Scientist: The target is an acyl carrier protein from Betaproteobacteria, and the stretch here may be one domain of it. Proteins of this family carry growing acyl chains during fatty acid synthesis. The binder is an 88-residue minibinder.
Target sequence: MMNAQDDIFDRVNKTLRSVIPKSSREAAIGLETDLQALGMDSLNFLEFLLALEDEFGLQLTDDVLRLKAVRTVSDALELVRCAEAGSST
Starting binder: SEEEKKELKEFAIDIGRAIKKLEKKIKKEEEEDEEKEKDEAKIKKLMRFLKRRVKNNFDEFKELAKEDPGDEELAAAAKLAEEFLKSN

Folding the sequences together gives this model.
Amino acid sequence: MMNAQDDIFDRVNKTLRSVIPKSSREAAIGLETDLQALGMDSLNFLEFLLALEDEFGLQLTDDVLRLKAVRTVSDALELVRCAEAGSST
Amino acid sequence: SEEEKKELKEFAIDIGRAIKKLEKKIKKEEEEDEEKEKDEAKIKKLMRFLKRRVKNNFDEFKELAKEDPGDEELAAAAKLAEEFLKSN
Repeated sequence: MMNAQDDIFDRVNKTLRSVIPKSSREAAIGLETDLQALGMDSLNFLEFLLALEDEFGLQLTDDVLRLKAVRTVSDALELVRCAEAGSST
Repeated sequence: SEEEKKELKEFAIDIGRAIKKLEKKIKKEEEEDEEKEKDEAKIKKLMRFLKRRVKNNFDEFKELAKEDPGDEELAAAAKLAEEFLKSN
């Protein structure tokens, strides 16, 4: 039985692999993996954010468009977790 | 700081490349595939996000380009960003 956190990680990784260059699809992807090290440019990054919106049914805000708001896979997971919680404390 | 300026330069240049890629995608979509109206909606959203990201950082791009006027690649990226913000 898969944990909810493992499911989110698997879905984020699936989404990430759909937007990175083919040369990077063989790379090991972990929580600390730098998205730019996978060969993503700024356009691929925005494509990734849009794909996350589709995958998780999210509405991402302008805050994620700040320089360095999302740098690693872990940052992307946190973005999804925060958006799915979606409520004031 | 020197590290933050270096990263901002790399980001500005990367943004310029992203603008060019997106413009090519738009031209290709218009010429090749009248049936992909769903992809058109995603392209519009991508355009909006990129414009917001450029707009949020544009003042810093201009300041950085003024600090290093000999950096032709940075100057070209800043100019492309400016033209992009003015486009429809």
What does the site look like?

Colleague: Every structure and outcome we discuss is a model's prediction, not a laboratory result. The site combines grease and negative charge. The target's Leu43, Phe45, Leu46, Leu49, Leu50 and Leu65 offer hydrophobic surface, while its Asp41, Glu47, Glu53, Asp54 and Asp62 supply acid. Its Arg66, Lys68 and Arg71 add a basic edge. The binder uses two helices. On helix 1, Asp14 hydrogen-bonds to the target's Ser42, and Lys21 and Lys25 pair with its Asp41 and Glu47. On helix 2, Leu46, Phe49 and Leu50 cover the leucines.

Scientist: The start is the first incumbent. What do Ile15Met on helix 1 and Arg53Tyr on helix 2 do together?

Colleague: The variant is level with the incumbent, which stays. Ile15 has no steady target contact, and Met15 only grazes the target's Ser42. Arg53 lies against the target's Leu65; Tyr53 spreads over its Leu46, Leu65, Arg66 and Leu67 and hydrogen-bonds to the backbone of Leu65 and Leu67. Tyrosine's aromatic ring plausibly suits this mixed surface, yet the added contacts bring no predicted gain.

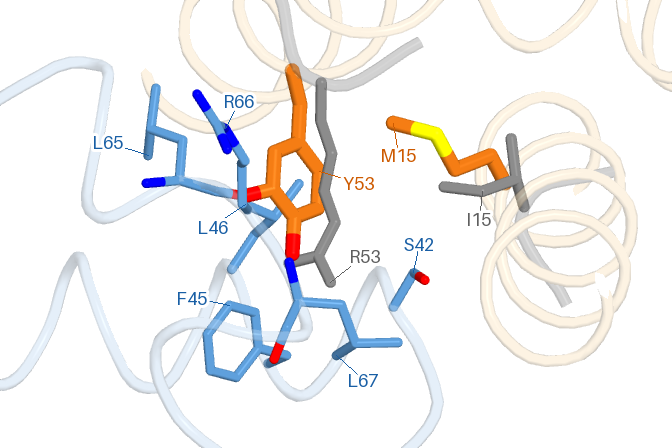
Ile15Met and Arg53Tyr near target residues Ser42, Phe45, Leu46, Leu65, Arg66 and Leu67, with the old side chains gray, the new ones orange and the target's residues blue. Here and below, any dashes link polar atoms that lie close in one sampled model; the discussion ignores those that don't recur across predictions.

Scientist: Next, Leu46Ile and Arg52Lys, both on helix 2?

Colleague: Predicted affinity is essentially unchanged, so the start remains the incumbent. Leu46 touches the target's Leu43, Leu46, Glu47 and Leu50; Ile46 keeps only Leu46 and Leu50. Lys52 gains a salt bridge with the target's Asp62, where Arg52 has no steady contact. The narrower greasy contact and the new charge pair may offset each other.

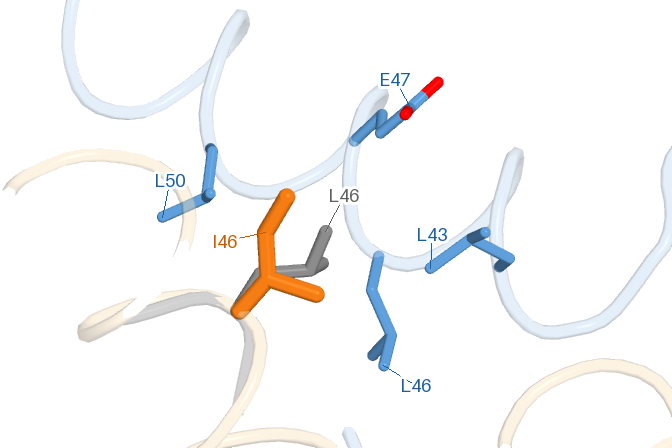
Leu46Ile near target residues Leu43, Leu46, Glu47 and Leu50.

Scientist: And Glu7Gln on helix 1 with Lys42Arg on helix 2?

Colleague: Again there is no real change by the score, and the incumbent stands. Neither original residue holds the target steadily. Gln7 lightly meets the target's Arg66 and Leu67, while Arg42 forms a salt bridge with its Glu47, as opposite charges would favor. That extra pairing doesn't register as higher predicted affinity.

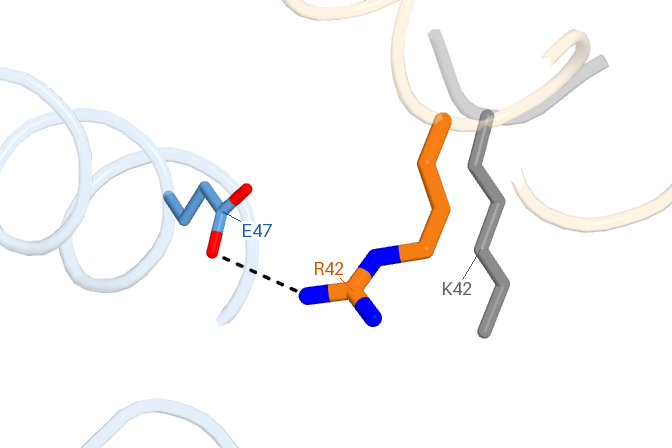
Lys42Arg near target residue Glu47, with the old binder laid onto the new pose.

Scientist: What about two leucines on helix 1, Ile15Leu and Ala18Leu?

Colleague: This variant is inferior by the score and is dropped. In the incumbent, Ala18 sits against the target's Ser42 and Ile15 has no steady contact. The model cannot place the new complex with confidence, so its contacts can't be read. Leucine's extra bulk at position 18 may be part of the trouble, but the pair doesn't isolate it.

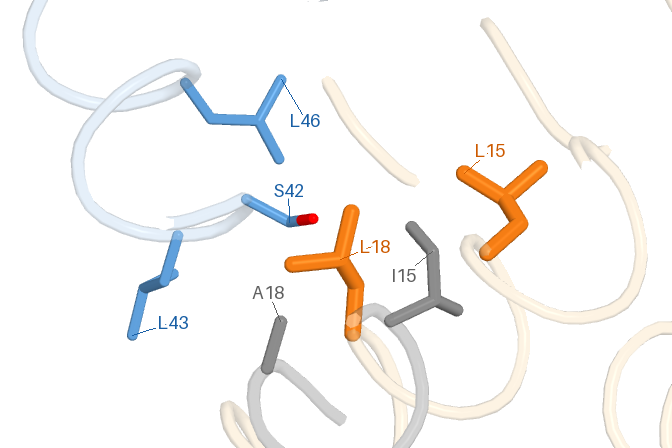
Ala18Leu and Ile15Leu near target residues Ser42, Leu43 and Leu46.

Scientist: Lys42Tyr and Phe49Leu, both on helix 2?

Colleague: Predicted affinity is higher, and both substitutions carry forward into a new incumbent. Lys42 has no steady contact, whereas Tyr42 hydrogen-bonds to the target's Glu47 and rests on Glu47 and Leu50. Leu49 keeps Phe49's contacts with the target's Leu46, Leu50 and Leu65 and adds Leu60. Greasy leucine plausibly suits this leucine-rich patch, though the two changes can't be credited separately.

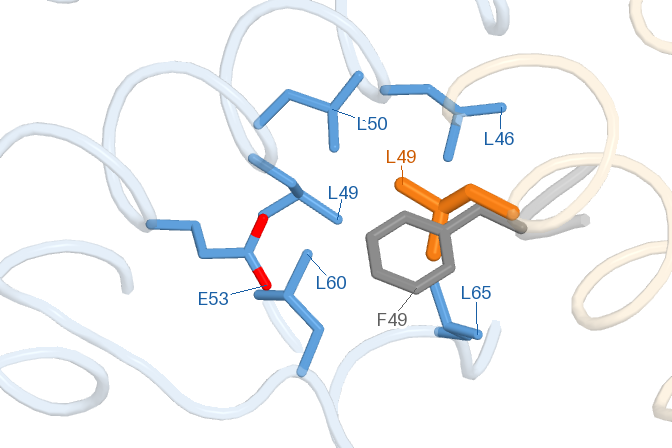
Phe49Leu near target residues Leu46, Leu49, Leu50, Glu53, Leu60 and Leu65.

Scientist: On that new incumbent, how do Ile15Thr and Arg53Asn fare?

Colleague: They come out level, so neither is kept. Thr15 loses a slight touch on the target's Ser42. Asn53 gives up Phe45 but still meets the target's Leu65 and hydrogen-bonds to its backbone. That retained polar contact may be why the shorter side chain is tolerated.

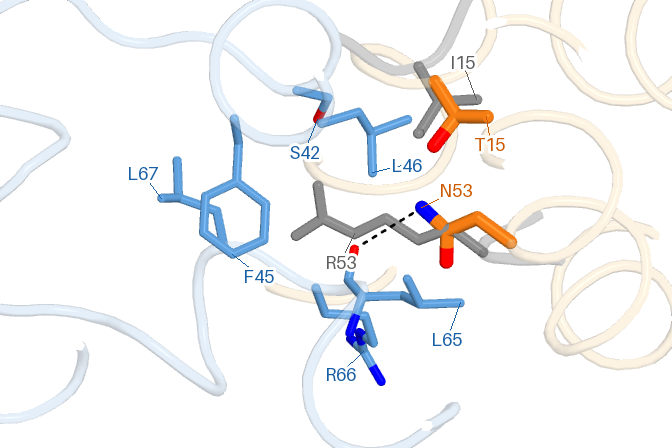
Arg53Asn and Ile15Thr near target residues Ser42, Phe45, Leu46, Leu65, Arg66 and Leu67.

Scientist: Leu22Ile on helix 1, with Arg52Lys again on helix 2?

Colleague: The score barely moves, and the incumbent remains. Both Leu22 and Ile22 only brush the target's Leu43. Arg52 bridges to the target's Asp62, lies on Leu65 and hydrogen-bonds to the backbone of Leu60; Lys52 loses that last bond but keeps the rest. Both carry positive charge, which probably matters most beside Asp62.

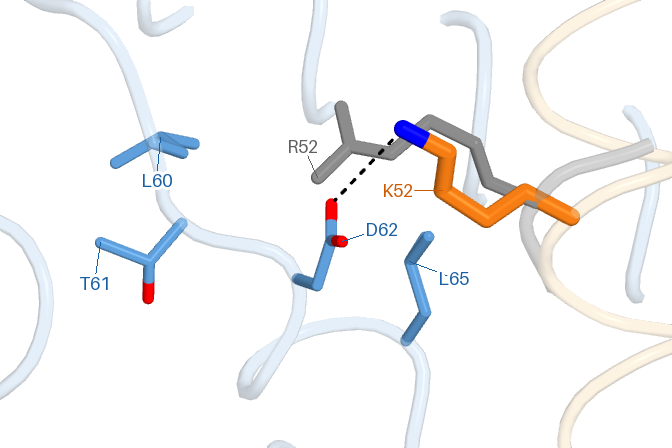
Arg52Lys near target residues Leu60, Thr61, Asp62 and Leu65.

Scientist: Then Ile15Ser and Ala18Tyr on helix 1?

Colleague: The pair is computed to be unfavorable and is not adopted. Before it, Ile15 grazes the target's Ser42 and Ala18 rests on its Leu43. Afterwards the predicted placement is too uncertain to interpret. A large aromatic side chain may crowd position 18, but Ile15Ser changes alongside it.

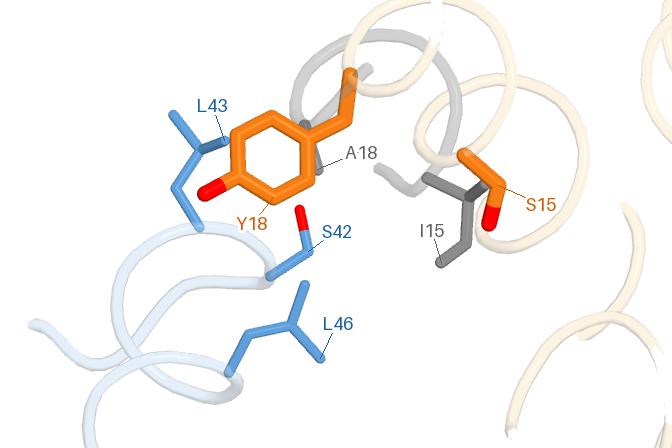
Ala18Tyr and Ile15Ser near target residues Ser42, Leu43 and Leu46.

Scientist: Lys45Arg and Asn56Val on helix 2?

Colleague: This variant is far superior by the score, and both substitutions join the incumbent. Lys45 touches only the target's Leu50; Arg45 keeps that and forms salt bridges with Glu53 and Asp54. Asn56 hydrogen-bonds to the target's Asp62, while Val56 trades that bond for contact with Asp62, Leu65 and Arg66. Added charge pairing and added grease both plausibly help, in proportions this pair can't reveal.

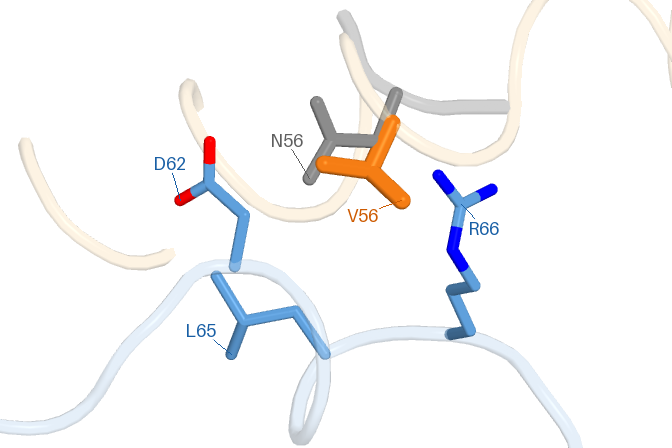
Asn56Val near target residues Asp62, Leu65 and Arg66.

Scientist: With those in place, what of Lys21Val on helix 1 and Tyr42Phe on helix 2?

Colleague: Predicted affinity stays about where it is, and the incumbent is unchanged. Val21 keeps the target's Leu43 but loses Lys21's salt bridge with Asp41. Phe42 only skims the target's Glu47 and Leu50, much as Tyr42 does little beyond touching Leu50. A new salt bridge from the binder's Glu7 to the target's Lys68 may compensate for the lost one.

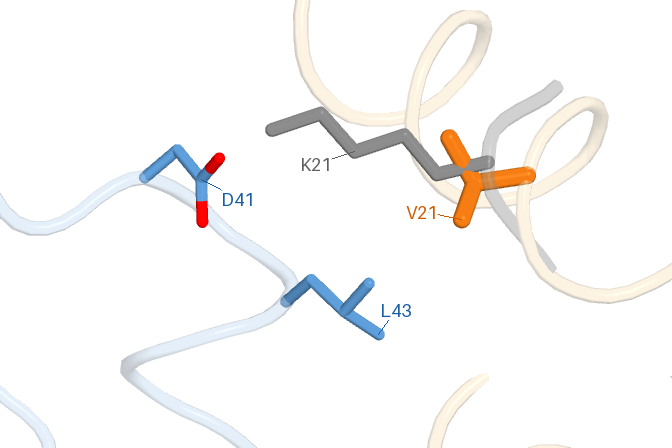
Lys21Val near target residues Asp41 and Leu43.

Scientist: Lys36Ala on helix 2 and Ala78Val on helix 3?

Colleague: This one is superior by the score, so both changes carry forward. The contacts don't explain it: neither position touches the target before or after, and Asp14 even loses its packing against the target's Asp41 and Ser42.

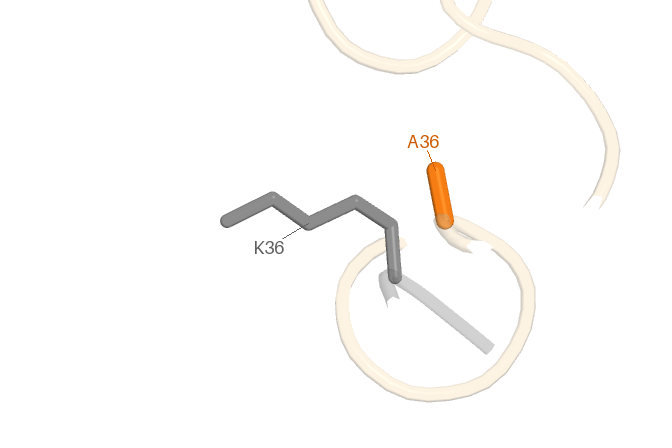
Lys36Ala, with no target residue close enough to be drawn.

Scientist: Ala18Met on helix 1, with Arg53Tyr returning on helix 2?

Colleague: Predicted affinity is far lower, and the incumbent holds. Met18 presses more firmly on the target's Ser42 and Leu43 than Ala18 does, and Tyr53 reaches its Leu46, Leu65 and Leu67. Yet Asp14 loses its hydrogen bond to the backbone of Ser42, and Tyr53 no longer makes Arg53's bond to the backbone of Leu65. Arg53Tyr is level in the starting background, so Met18's bulk is a suspect, not a proven cause.

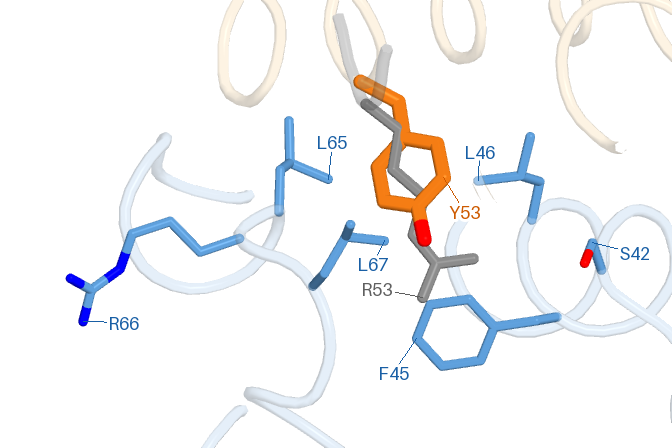
Arg53Tyr near target residues Ser42, Phe45, Leu46, Leu65, Arg66 and Leu67.

Scientist: Two methionines, Lys9Met on helix 1 and Ala77Met on helix 3?

Colleague: The variant is inferior by the score and goes no further. Neither position contacts the target in either version, and Asp14 actually gains packing on the target's Ser42. Nothing at the interface accounts for the drop.

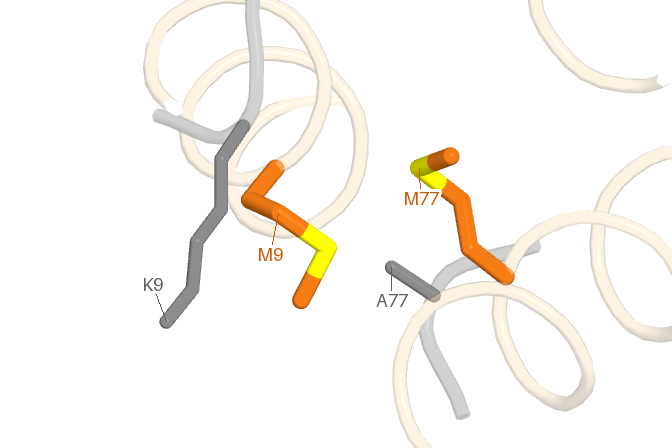
Lys9Met and Ala77Met, with no target residue close enough to be drawn.

Scientist: Glu4Arg on helix 1 and Tyr42Asn on helix 2?

Colleague: Together they are computed to be unfavorable, and the incumbent stays. Glu4 has a salt bridge with the target's Lys68; Arg4, carrying the same charge as that lysine, has no steady contact. Asn42 loses Tyr42's light touch on Glu47 and Leu50. The lost charge pair is a reasonable suspect, though not an isolated one.

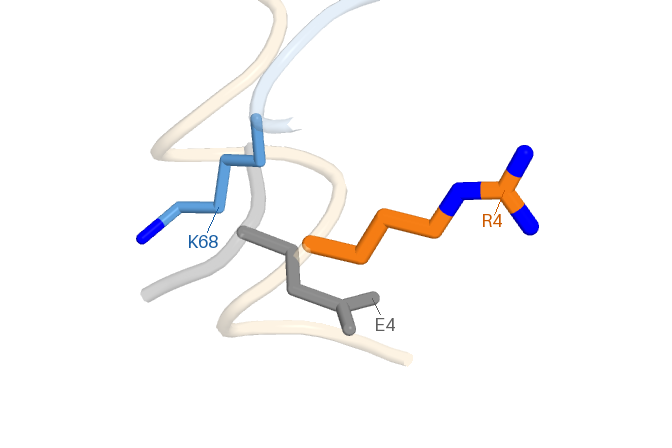
Glu4Arg near target residue Lys68.

Scientist: Lys25Met on helix 1 and Met47Lys on helix 2?

Colleague: There is no meaningful shift in the score, so neither is adopted. Met25 gains a faint touch on the target's Leu43, and position 47 stays out of contact. Elsewhere, the binder's Lys38 and Tyr42 pick up the target's Glu47, while Leu22 loses Leu43. These small gains and losses may cancel.

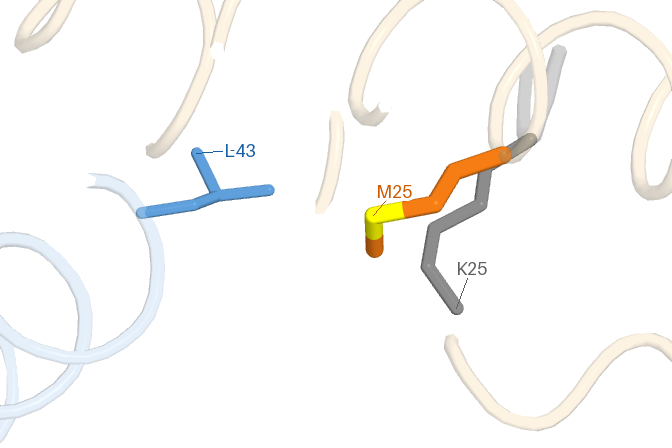
Lys25Met near target residue Leu43.

Scientist: Arg45Leu and Arg52Ala, both on helix 2?

Colleague: Predicted affinity is far lower, and the incumbent is retained. Arg45 pairs with the target's Glu53 and Asp54, and Arg52 with its Asp62. With both arginines gone, the model finds no trustworthy placement. Removing two positive charges from an acidic surface is a likely reason, but the shares can't be split.

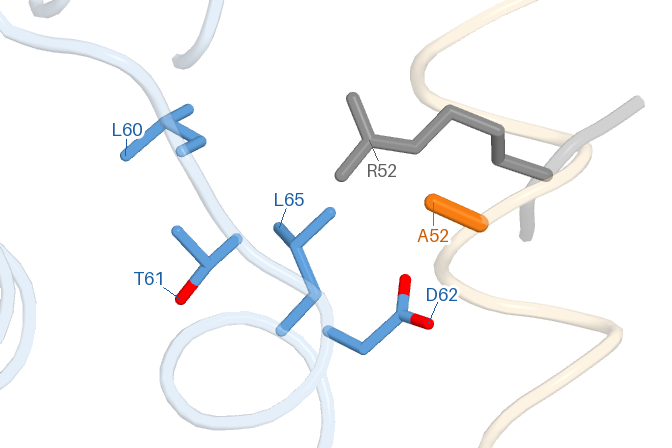
Arg52Ala near target residues Leu60, Thr61, Asp62 and Leu65.

Scientist: And Leu22Ala on helix 1 with Leu50Lys on helix 2?

Colleague: This variant is far inferior by the score and is rejected. Ala22 loses the target's Leu43. Lys50 still lies on the target's Leu46 and gains a hydrogen bond to Ser42, but Asp14 loses its bond to the backbone of Ser42 and Lys21 its salt bridge with Asp41. Smaller or charged side chains probably suit these greasy spots poorly.

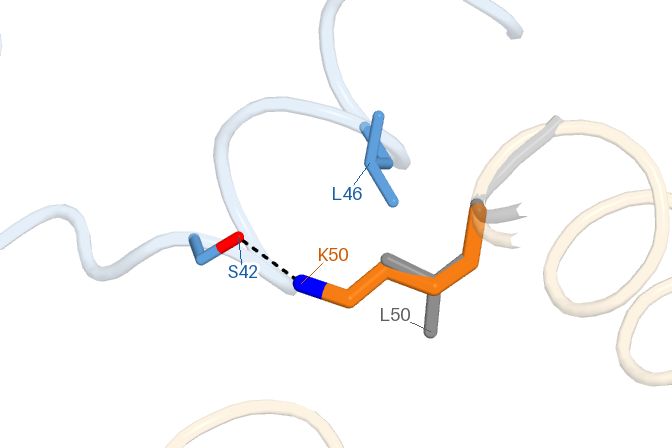
Leu50Lys near target residues Ser42 and Leu46.

Scientist: Which design is the overall best, then?

Colleague: It is the incumbent carrying Lys36Ala, Lys42Tyr, Lys45Arg, Phe49Leu, Asn56Val and Ala78Val, far superior to the start by the score, with a confidently predicted interface.
Final binder: SEEEKKELKEFAIDIGRAIKKLEKKIKKEEEEDEEAEKDEAYIKRLMRLLKRRVKVNFDEFKELAKEDPGDEELAAAVKLAEEFLKSN

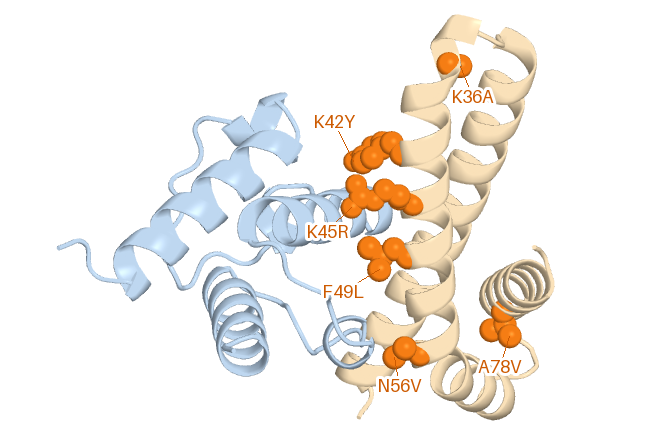
The whole final complex, with the target pale blue, the binder pale orange and the side chains that differ from the start shown as orange spheres.

Scientist: So what does this target want from a binder?

Colleague: The predictions favor a greasy core flanked by matched charges. Binder positions 22, 46, 49 and 50 want hydrophobic side chains against the target's leucines; isoleucine is tolerated at 22 and 46, while alanine at 22 and lysine at 50 appear together in a far poorer variant. Positions 45 and 52 favor positive charge toward Glu53, Asp54 and Asp62, and lysine can serve at 52. Valine at 56 arrives with Arg45 in the largest gain.

On helix 1, Asp14 reaches the target's Ser42 but is never varied, and an acid at position 4 suits Lys68. Position 18 seems to want something small: leucine, tyrosine and methionine all appear in losing variants, though always with a partner. Positions 15, 21 and 53 look more forgiving. The things to avoid are bulk at 18, lost positive charge at 45 and 52, and charge within the leucine patch. More contacts alone don't guarantee a better prediction, and changes away from the interface can still shift it.